The target is a PspA-associated domain-containing protein, and the chain modelled here may be only one domain of it. Its sequence is: MIVRIMGEGQVRLADGHLTELNKLDDELLSEMENGDGPGFRRTLQALLTRVRDLGEPLPDDSLEPSELILPSPDATLDEVRDLLSDDGLIPG

The binder is a nanobody, a single antibody domain that reaches its target mainly through three loops, CDR1, CDR2 and CDR3. Residues are numbered sequentially along each chain, not by an antibody scheme. The starting sequence is: EVQLVESGGGLVQPGGSLRLSCAASGFTISNAVMAWFRQAPGKEREGVSGILVAYDITYYADSVKGRFTISSDNAKNTVYLQMNSLRPEDTAVYYCARLEQKGPIVRFFSEPDYWGKGTLVTVSS

This is the structural model for those sequences.
């Protein structure tokens, strides 16, 4: 699968890692819902580190479409929460 | 109430073009992942194209790359599918959908939480 890290680039990752990514996504969601900024930052850093370690970076001019899009390394809890507002994008 | 209303389908000759529209109401597309699916007679519904509207990041199925273009207009709360170089195998009912997102990872393969009613596209000589 092809994963994009916003502000960084694309990484090719074996599909077998999807379960681990889903677990980290659930942790990010829980921290965001609880307003745990420090926890969110740690978990985001862990997610991005795992993707970089397990994946193979693609050239910047790659034509491969991304299947997953991860927040940028600099994304804040509030910025991500605004994208995922209770009113429109994530079921309550 | 969330609604998705497709329009722009019709009969077209091979090599022709159509532009489909999906007017959304009950939510703002600017924060959504929107997609087009299609279902040909006797086949399973398949993904065609998707867009993360906020960042204008797009996805295309291999069968339509270079021929189809997805776009959006936030002012009209509408998503478009420009279909060029149409082939008989593009004949299908085309559905607009909003893709459910569970967390901070944005997914172009998630299950839709809302569907439009569809618009028929027929490509025939």
């Amino acid at each position: 699968m092809i994963v994009r890290i916003m502000g960084e680039g694309q990484v090719r990752l074996a599909d077998g890692h999807l379960t681990e990514l889903n677990k980290l996504d659930d942790e990010l969601l829980s921290e965001m819902e609880n307003g745990d900024g420090p926890g969110f930052r740690r978990t985001l850093q862990a997610l991005l580190t795992r993707v970089r370690d397990l994946g193979e970076p693609l050239p910047d001019d790659s034509l491969e479409p991304s299947e997953l899009i991860l927040p940028s390394p600099d994304a804040t809890l509030d910025e991500v929460r605004d994208l995922l507002s209770d009113d429109g994008l994530i079921p309550g | 109430e969330v609604q998705l209303v497709e329009s722009g389908g019709g009969l077209v000759q091979p090599g022709g073009s159509l532009r489909l529209s999906c007017a959304a109401s009950g939510f703002t597309i600017s924060n959504a992942v929107m997609a087009w699916f299609r279902q040909a007679p006797g086949k399973e519904r398949e993904g065609v194209s998707g867009i993360l509207v906020a960042y204008d990041i797009t996805y295309y199925a291999d069968s339509v790359k270079g021929r189809f273009t997805i776009s959006s207009d936030n002012a009209k709360n509408t998503v478009y599918l420009q279909m060029n170089s149409l082939r008989p195998e593009d004949t299908a009912v085309y559905y607009c959908a909003r893709l459910e997102q569970k967390g901070p990872i944005v997914r172009f393969f998630s299950e839709p939480d809302y569907w439009g009613k569809g618009t028929l596209v027929t490509v025939s000589s």

The site on the target is largely greasy with a charged rim. Helices supply Leu21, Leu28, Leu29, Leu47, Val80, Leu83 and Leu84, along with the polar Asn22 and the acidic Asp25. A strand supplies Leu68, Ile69 and Leu70, and loops add Met6, Pro65 and Glu67. In the starting model, CDR3 of the binder does most of the work. Pro104 and Ile105 sit among the target's leucines, Arg107 pairs with target Asp25, and Val106 and Phe108 run alongside the strand region through backbone hydrogen bonds. Tyr55, Ile57 and Tyr59 of CDR2 cover Met6, Pro65, Ile69 and Leu83, while Asn31 of CDR1 rests on Leu89. All structures and all binding outcomes here are computed; nothing has been measured. Each design below is compared with the reference, meaning the best design up to that point.

The first design makes two neighbouring changes in CDR3, Gly103 to Ser and Pro104 to Val. In the reference, Gly103 lightly touches target Asp25, Leu29, Leu84 and Ile90, while Pro104 nestles against Leu28, Leu29, Val80 and Leu84. The pair is a much poorer predicted binder, and the reference stands. The model no longer places either residue reliably on the target. Valine is still greasy, so lost hydrophobicity is an unlikely explanation; the lost stiffness of proline or the side chain added at 103 may matter, but the pair cannot separate them.

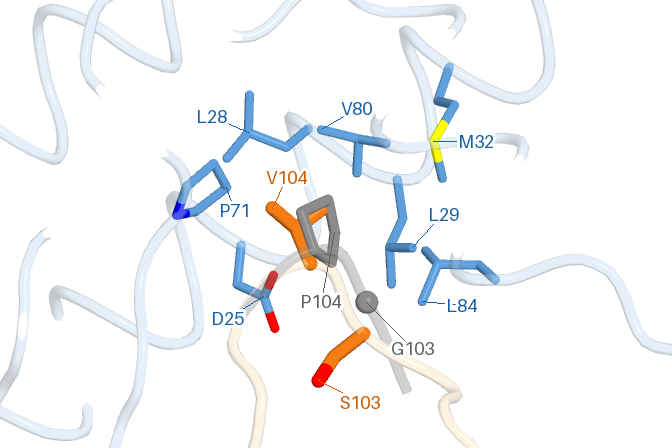
Gly103 to Ser and Pro104 to Val, with the old side chains in gray, the new ones in orange and target residues including Asp25, Leu28, Leu29 and Val80 in blue. In every panel, a dashed line is a polar contact in that particular model; the discussion ignores those that don't recur across predictions.

The next design combines Val106 to Leu with Phe109 to Ile, also in CDR3. Val106 shares a backbone-to-backbone hydrogen bond with target Ile69, and Phe109 lies against Glu67. Predicted affinity is far lower, so neither change is kept. No dependable placement emerges for the new residues. Both replacements remain hydrophobic, which suggests that shape matters more here than greasiness, though which change does the harm is unknown.

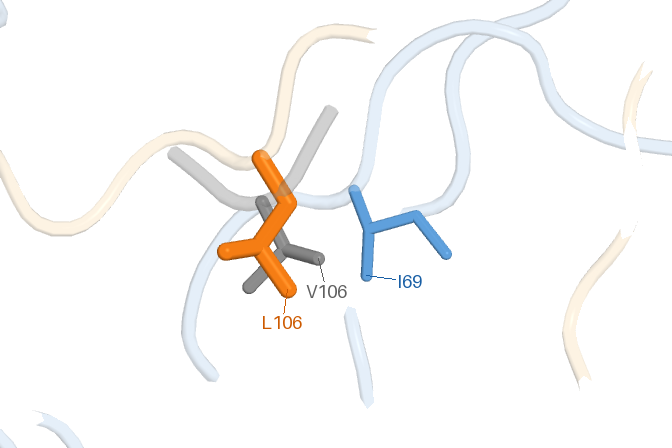
Val106 to Leu, shown beside target Ile69.

Another design changes Gly103 to Asn and Pro104 to Tyr. The old residues are the same glycine, in light contact around Asp25, and the same proline, set among Leu28, Leu29, Val80 and Leu84. The predicted effect is strongly negative, and the reference is unchanged. The contacts of both residues become uncertain. Two larger side chains arrive at once, so crowding is a plausible reason.

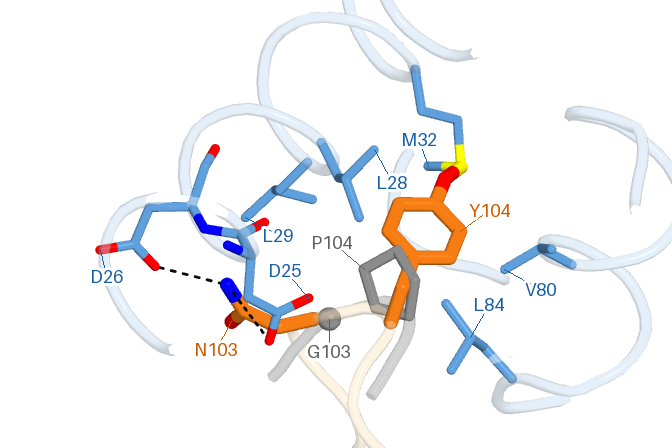
Gly103 to Asn and Pro104 to Tyr, with target residues including Asp25, Leu28, Leu29 and Leu84.

In the design that follows, Gly103 to Ser is paired with Ile105 to Leu. Ile105 is deeply engaged in the reference: it contacts target Leu21, Asp25, Leu47, Leu68 and Leu70, and its backbone hydrogen-bonds to Asp25. Together the changes are predicted to be severely damaging and are dropped. The model does not settle on a position for either residue. Leucine is as greasy as isoleucine but branches differently, so a poorer fit could contribute, as could the serine.

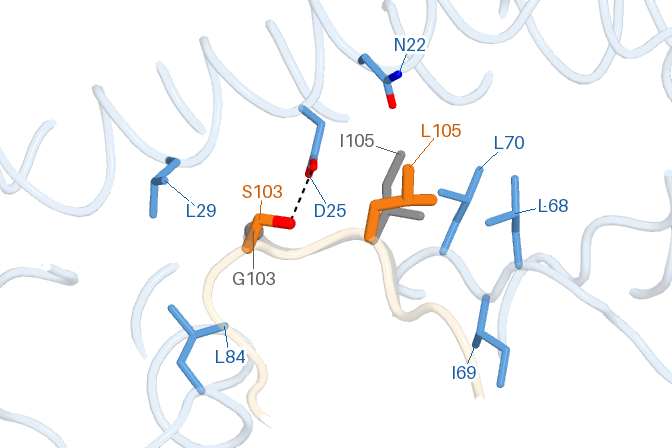
Gly103 to Ser and Ile105 to Leu, with target residues including Asp25, Leu68, Ile69 and Leu70.

Gly103 to Lys and Val106 to Ala make up the next design. The first replaces the glycine near Asp25 with a long, positively charged residue; the second trims the valine whose backbone bonds to target Ile69. This is a much poorer predicted binder, and the reference stays in place. Neither residue has a trustworthy contact afterwards. A positive charge near Asp25 might look attractive, but any such benefit does not rescue the pair, perhaps because lysine is bulky.

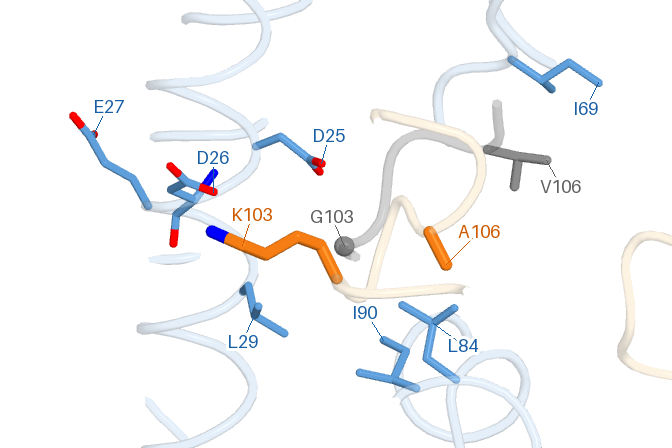
Gly103 to Lys and Val106 to Ala, laid onto the earlier design's pose, with target residues including Asp25, Asp26, Ile69 and Leu84.

Then come Pro104 to Ser and Arg107 to His. Pro104 sits in its leucine-rich surroundings, while Arg107 hydrogen-bonds to target Asn22, forms a salt bridge with Asp25 and lies along Leu68. Predicted affinity drops sharply, and both changes are discarded. The model loses confidence in both positions. Serine offers less greasy surface than proline, and histidine is shorter than arginine and less reliably charged; either loss could weaken the interface.

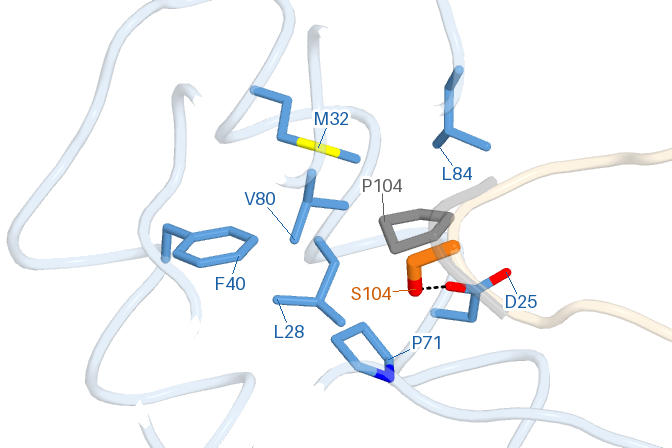
Pro104 to Ser, with target residues including Leu28, Met32, Val80 and Leu84.

A further design carries Arg107 to Ile and Phe109 to Leu. The arginine holds the same links to target Asn22, Asp25 and Leu68, and the phenylalanine covers Glu67. The combination is predicted to be highly damaging, leaving the reference as it is. Neither new residue is placed with confidence. Isoleucine cannot form a salt bridge with Asp25, which is a likely part of the problem, although the change at 109 may add to it.

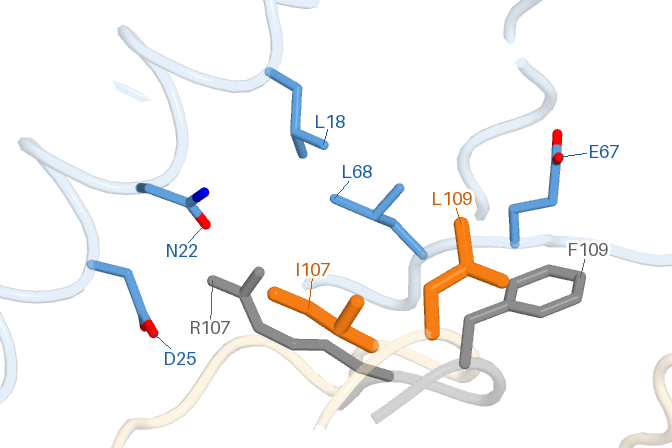
Arg107 to Ile and Phe109 to Leu, with target residues including Asn22, Asp25, Glu67 and Leu68.

Arg107 to Ile appears again in the next design, now beside Lys102 to Arg. Lys102 makes only slight contact with target Leu29, whereas Arg107 has its polar links to Asn22 and Asp25. The predicted effect is again strongly negative, and nothing is carried forward. The model gives no reliable contacts for either residue. Losing the charge opposite Asp25 is the simplest explanation, since the other change keeps its positive charge.

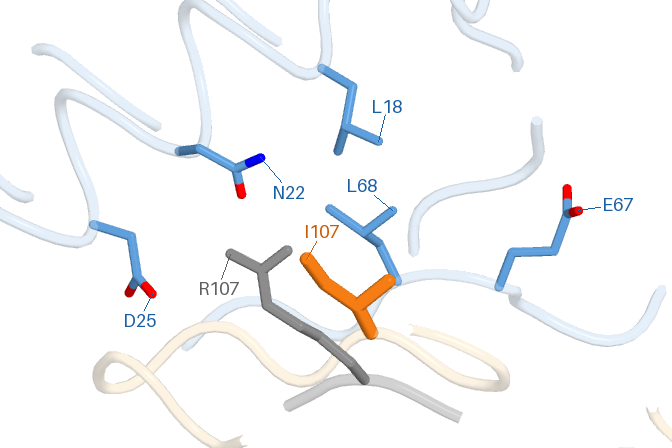
Arg107 to Ile, with target residues including Asn22, Asp25, Glu67 and Leu68.

The following design moves to CDR1, with Thr28 to Ile and Asn31 to Ser. Thr28 has no lasting contact with the target, and Asn31 rests on Leu89. The pair is a better predicted binder, so both changes enter the reference. The new contacts are modest: Ile28 grazes target Asp87, and Ser31 lightly meets Leu83, Gly88 and Leu89. Elsewhere, the binder's Leu52 now sits against Ile69. These small shifts do not clearly explain the gain, nor show which change brings it.

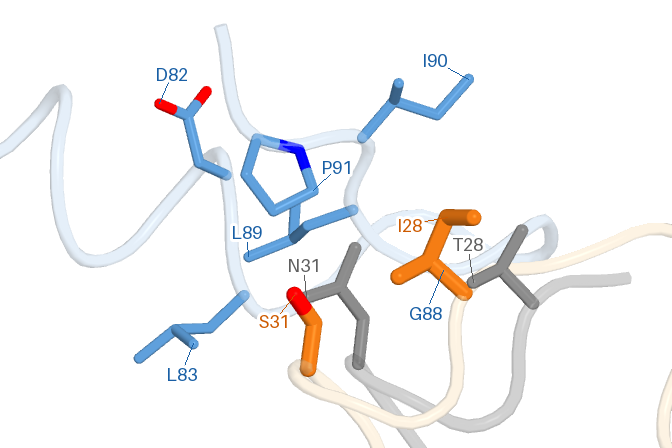
Thr28 to Ile and Asn31 to Ser, with target residues including Leu83, Gly88 and Leu89.

With that reference, the next design changes Tyr59 to Trp in CDR2 and Lys102 to Arg in CDR3. Tyr59 covers target Pro65, and Lys102 only brushes Leu29. This design is predicted to be advantageous, and both changes are kept. Trp59 still covers Pro65, while Arg102 lies against Asn22 and forms a salt bridge with Asp26. That new pairing of opposite charges is a reasonable source of the improvement, though the tryptophan may also contribute.

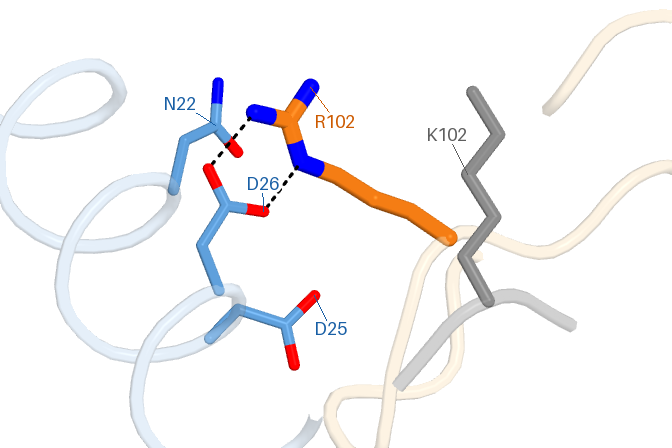
Lys102 to Arg, with target residues Asn22, Asp25 and Asp26.

Gly26 to Ser and Pro104 to Glu form the next design. Gly26, in CDR1, has no settled contact with the target; Pro104 in this reference touches Leu28, Leu29 and Met32. Predicted affinity is far lower, and the reference remains. The model cannot place either new residue firmly. A negative charge among greasy side chains is an unfavorable match, which probably weighs more than a change at a position away from the interface.

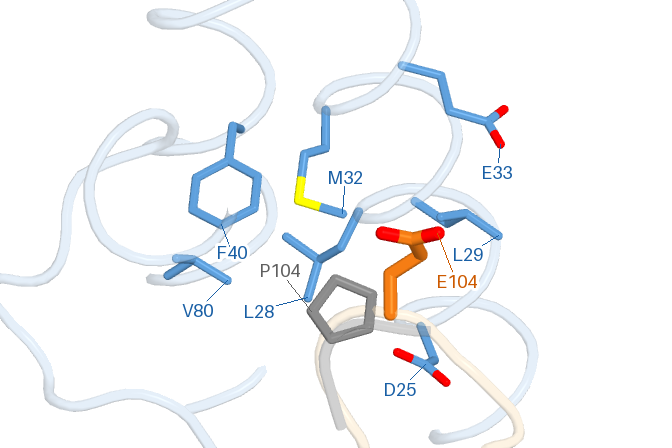
Pro104 to Glu, laid onto the earlier design's pose, with target residues including Leu28, Leu29, Met32 and Val80.

Next is a single change, Ile105 to Asn. Ile105 contacts target Asp25, Leu47, Leu68 and Leu70, and its backbone hydrogen-bonds to Asp25. The change is predicted to be severely damaging and is not kept. With nothing else altered, the loss belongs to this position. Asparagine is polar and would have to sit among leucines, a likely reason that the model no longer finds a convincing placement.

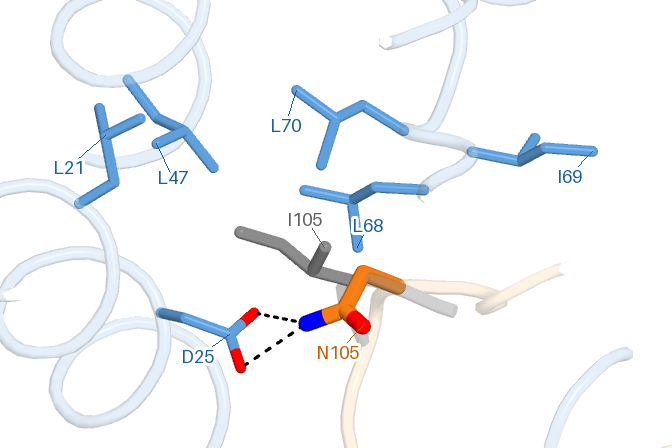
Ile105 to Asn, with target residues including Asp25, Leu47, Leu68 and Leu70.

Phe108 to Met is another single change in CDR3. Phe108 lies on target Ile69, and its backbone pairs with that of Glu67. This is a much better predicted binder, and Met108 joins the reference. It keeps the backbone pairing and now contacts Ser66, Glu67 and Ile69. Nearby, Pro104 gains Val80 and Val106 gains Ile69, while Val106 gives up Leu84, Tyr55 gives up Ile69 and Trp59 gives up Pro65. Methionine is slimmer and more flexible than phenylalanine, which may let it follow this surface more closely.

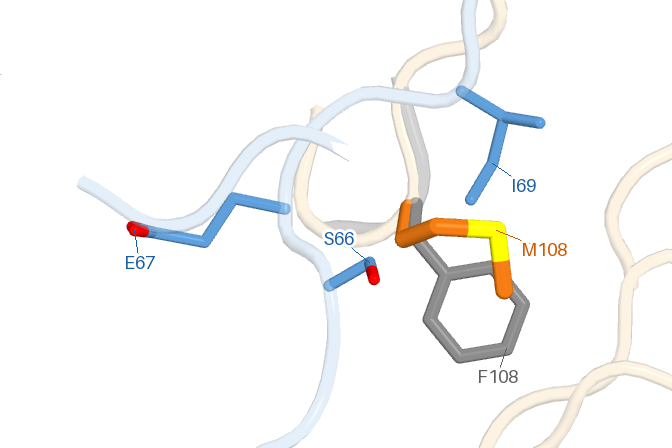
Phe108 to Met, with target residues Ser66, Glu67 and Ile69.

Phe27 to Leu, in CDR1, is the only change in the next design. Phe27 has no lasting contact with the target. The change is tolerated, with predicted binding about the same, and the reference keeps Phe27. Leu27 makes no settled contact either, which fits the neutral result.

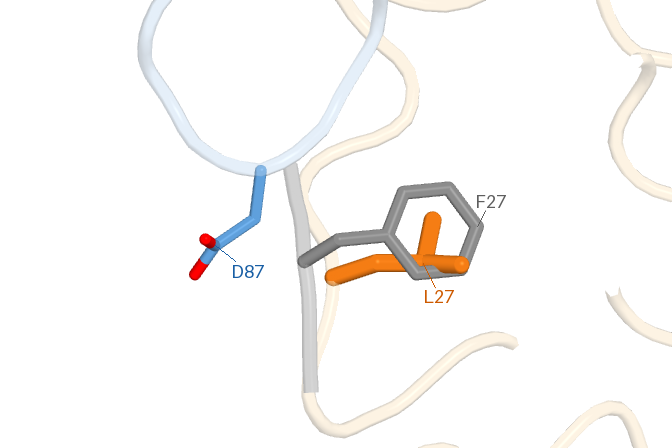
Phe27 to Leu, with target residue Asp87.

The next design returns to position 104 with Pro104 to Asn alone. The proline now touches target Leu28, Leu29, Met32 and Val80. The predicted effect is strongly negative, and the proline stays. This time no partner change shares the blame. The contacts at 104 become unreliable, plausibly because a polar side chain replaces a greasy, rigid one.

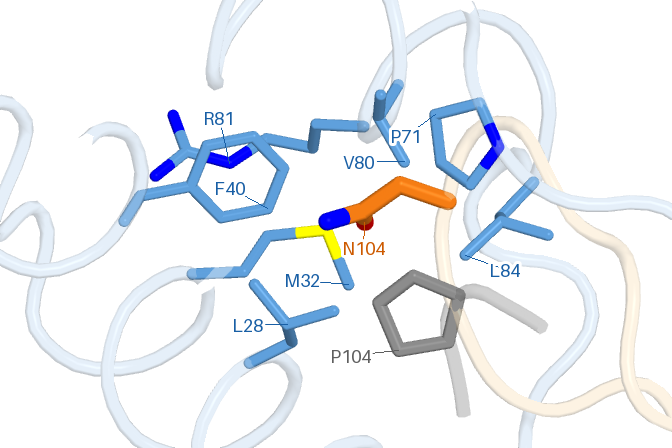
Pro104 to Asn, laid onto the earlier design's pose, with target residues including Leu28, Met32, Val80 and Leu84.

Asp56 to Gly in CDR2 and Gly103 to Ser in CDR3 come together next. Asp56 has no settled contact with the target, while the backbone of Gly103 hydrogen-bonds to Asp25. The pair is a much poorer predicted binder and is set aside. Here the model does place the loop: Ser103 has a hydrogen bond to Asp25, and Gly56 still makes no settled contact. What disappears is the salt bridge between the binder's Arg102 and target Asp26, a loss of charge pairing that may account for part of the drop.

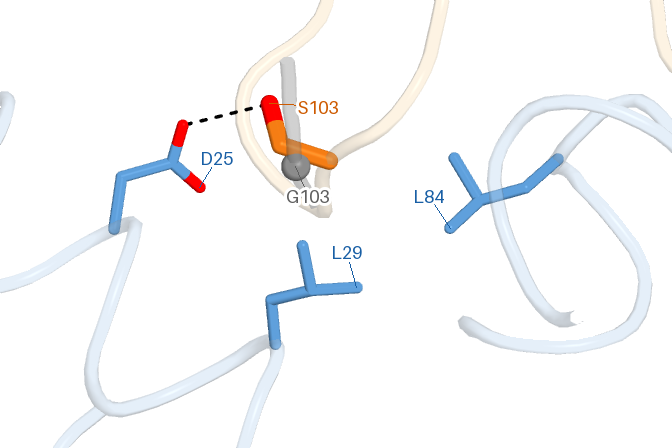
Gly103 to Ser, with target residues Asp25, Leu29 and Leu84.

Ser31 to Lys and Arg98 to Leu are the next two changes. Ser31 touches target Leu84 and hydrogen-bonds to Ser85; Arg98, in CDR3, has no settled contact. Predicted binding is essentially unchanged, so the reference is retained. Lys31 hydrogen-bonds to the backbone of Asp82 and lies against Leu83 and Ser85, while Leu98 remains without a settled contact. One set of CDR1 contacts appears to replace another at little net cost.

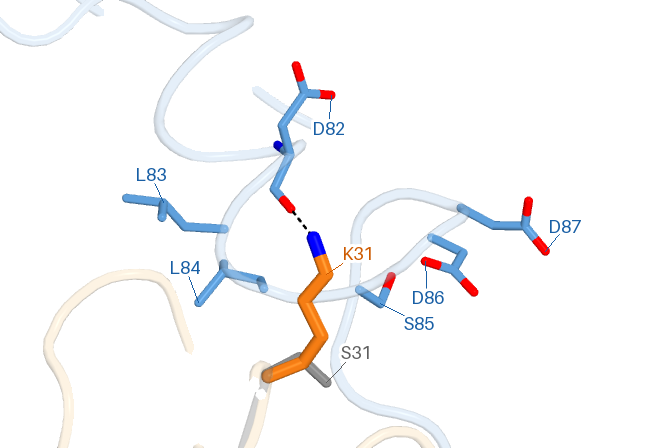
Ser31 to Lys, with target residues including Asp82, Leu83, Leu84 and Ser85.

The design after that has Gly26 to Asn in CDR1 and Leu52 to Met in CDR2. Gly26 is free of settled target contacts, and Leu52 sits against Ile69. The pair is tolerated, with no clear predicted gain or loss, and is not carried forward. Met52 only grazes Leu84, but Tyr55 regains Ile69 and Val106 regains Leu84. These nearby contacts may compensate for what Leu52 gives up.

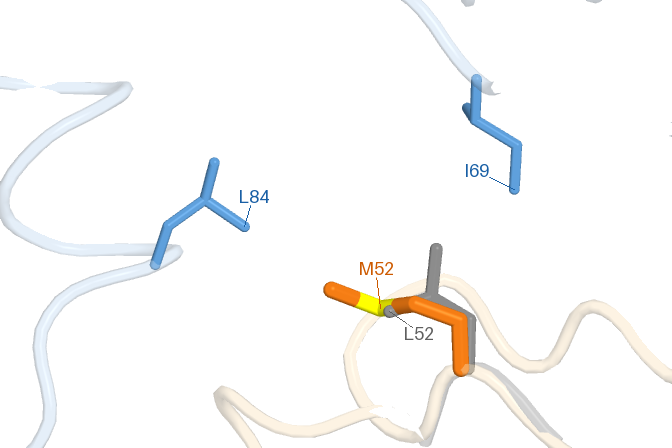
Leu52 to Met, with target residues Ile69 and Leu84.

The last design is Gly103 to Ser on its own. Gly103 makes its backbone hydrogen bond to target Asp25. Predicted affinity is far lower, and the glycine is retained. No other change can be responsible, and the model no longer places residue 103 with confidence. Serine is small, so even a modest side chain seems poorly accommodated at this point in the loop.

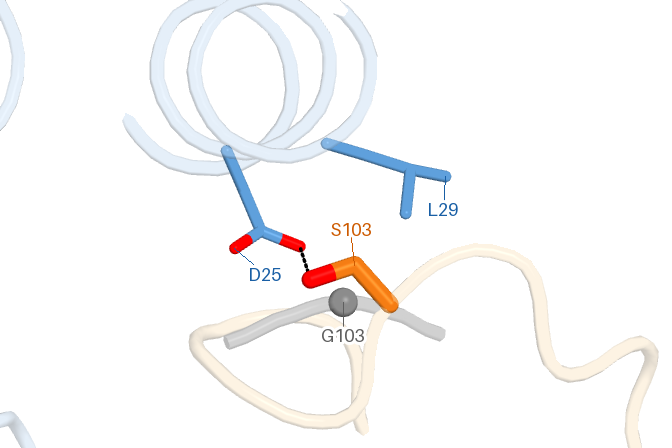
Gly103 to Ser, with target residues Asp25 and Leu29.

The best design is therefore the one that gained Phe108 to Met. It also carries Thr28 to Ile, Asn31 to Ser, Tyr59 to Trp and Lys102 to Arg, and it is a much better predicted binder than the starting nanobody. Its sequence is: EVQLVESGGGLVQPGGSLRLSCAASGFIISSAVMAWFRQAPGKEREGVSGILVAYDITWYADSVKGRFTISSDNAKNTVYLQMNSLRPEDTAVYYCARLEQRGPIVRMFSEPDYWGKGTLVTVSS

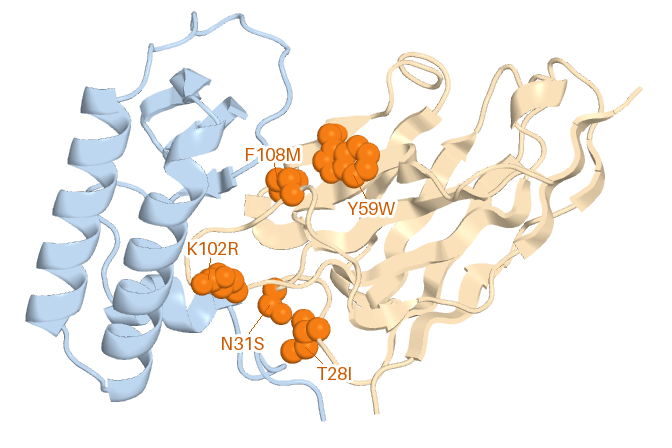
The whole final complex, with the target in pale blue, the binder in pale orange and the side chains that differ from the start as orange spheres.

Taken together, the predictions favor a binder that presents a closely fitted CDR3 to this target. At position 103 they favor glycine: serine alone is strongly unfavorable, and asparagine and lysine also appear only in designs that fare badly. At 104 they favor proline beside Leu28, Leu29, Met32 and Val80. Asparagine alone is damaging there, and valine, tyrosine, serine and glutamate all occur in poor combinations, so greasiness alone may not be enough. At 105 the surrounding leucines suit isoleucine, and polar asparagine is a clear thing to avoid; the case against leucine is weaker because it came with a change at 103.

Charge matters at the rim. Arginine at 107 faces Asp25, and its replacements by isoleucine or histidine fare badly, though always alongside another change. Arginine at 102 can pair with Asp26 and belongs to an improved design, but its share of that gain is not isolated. Position 108 gives the clearest positive lesson: flexible, hydrophobic methionine is strongly preferred to phenylalanine against Ser66, Glu67 and Ile69. Valine at 106 and phenylalanine at 109 are best left alone on present evidence, since their replacements appear only in poor pairs.

CDR1 and CDR2 look more forgiving. Position 27 accepts leucine, and the changes tried at 31 and 52 in the later designs leave the prediction about level. These loops offer room for variation, while the predictions advise against adding bulk at 103, polarity at 104 or 105, or removing the positive charge at 107.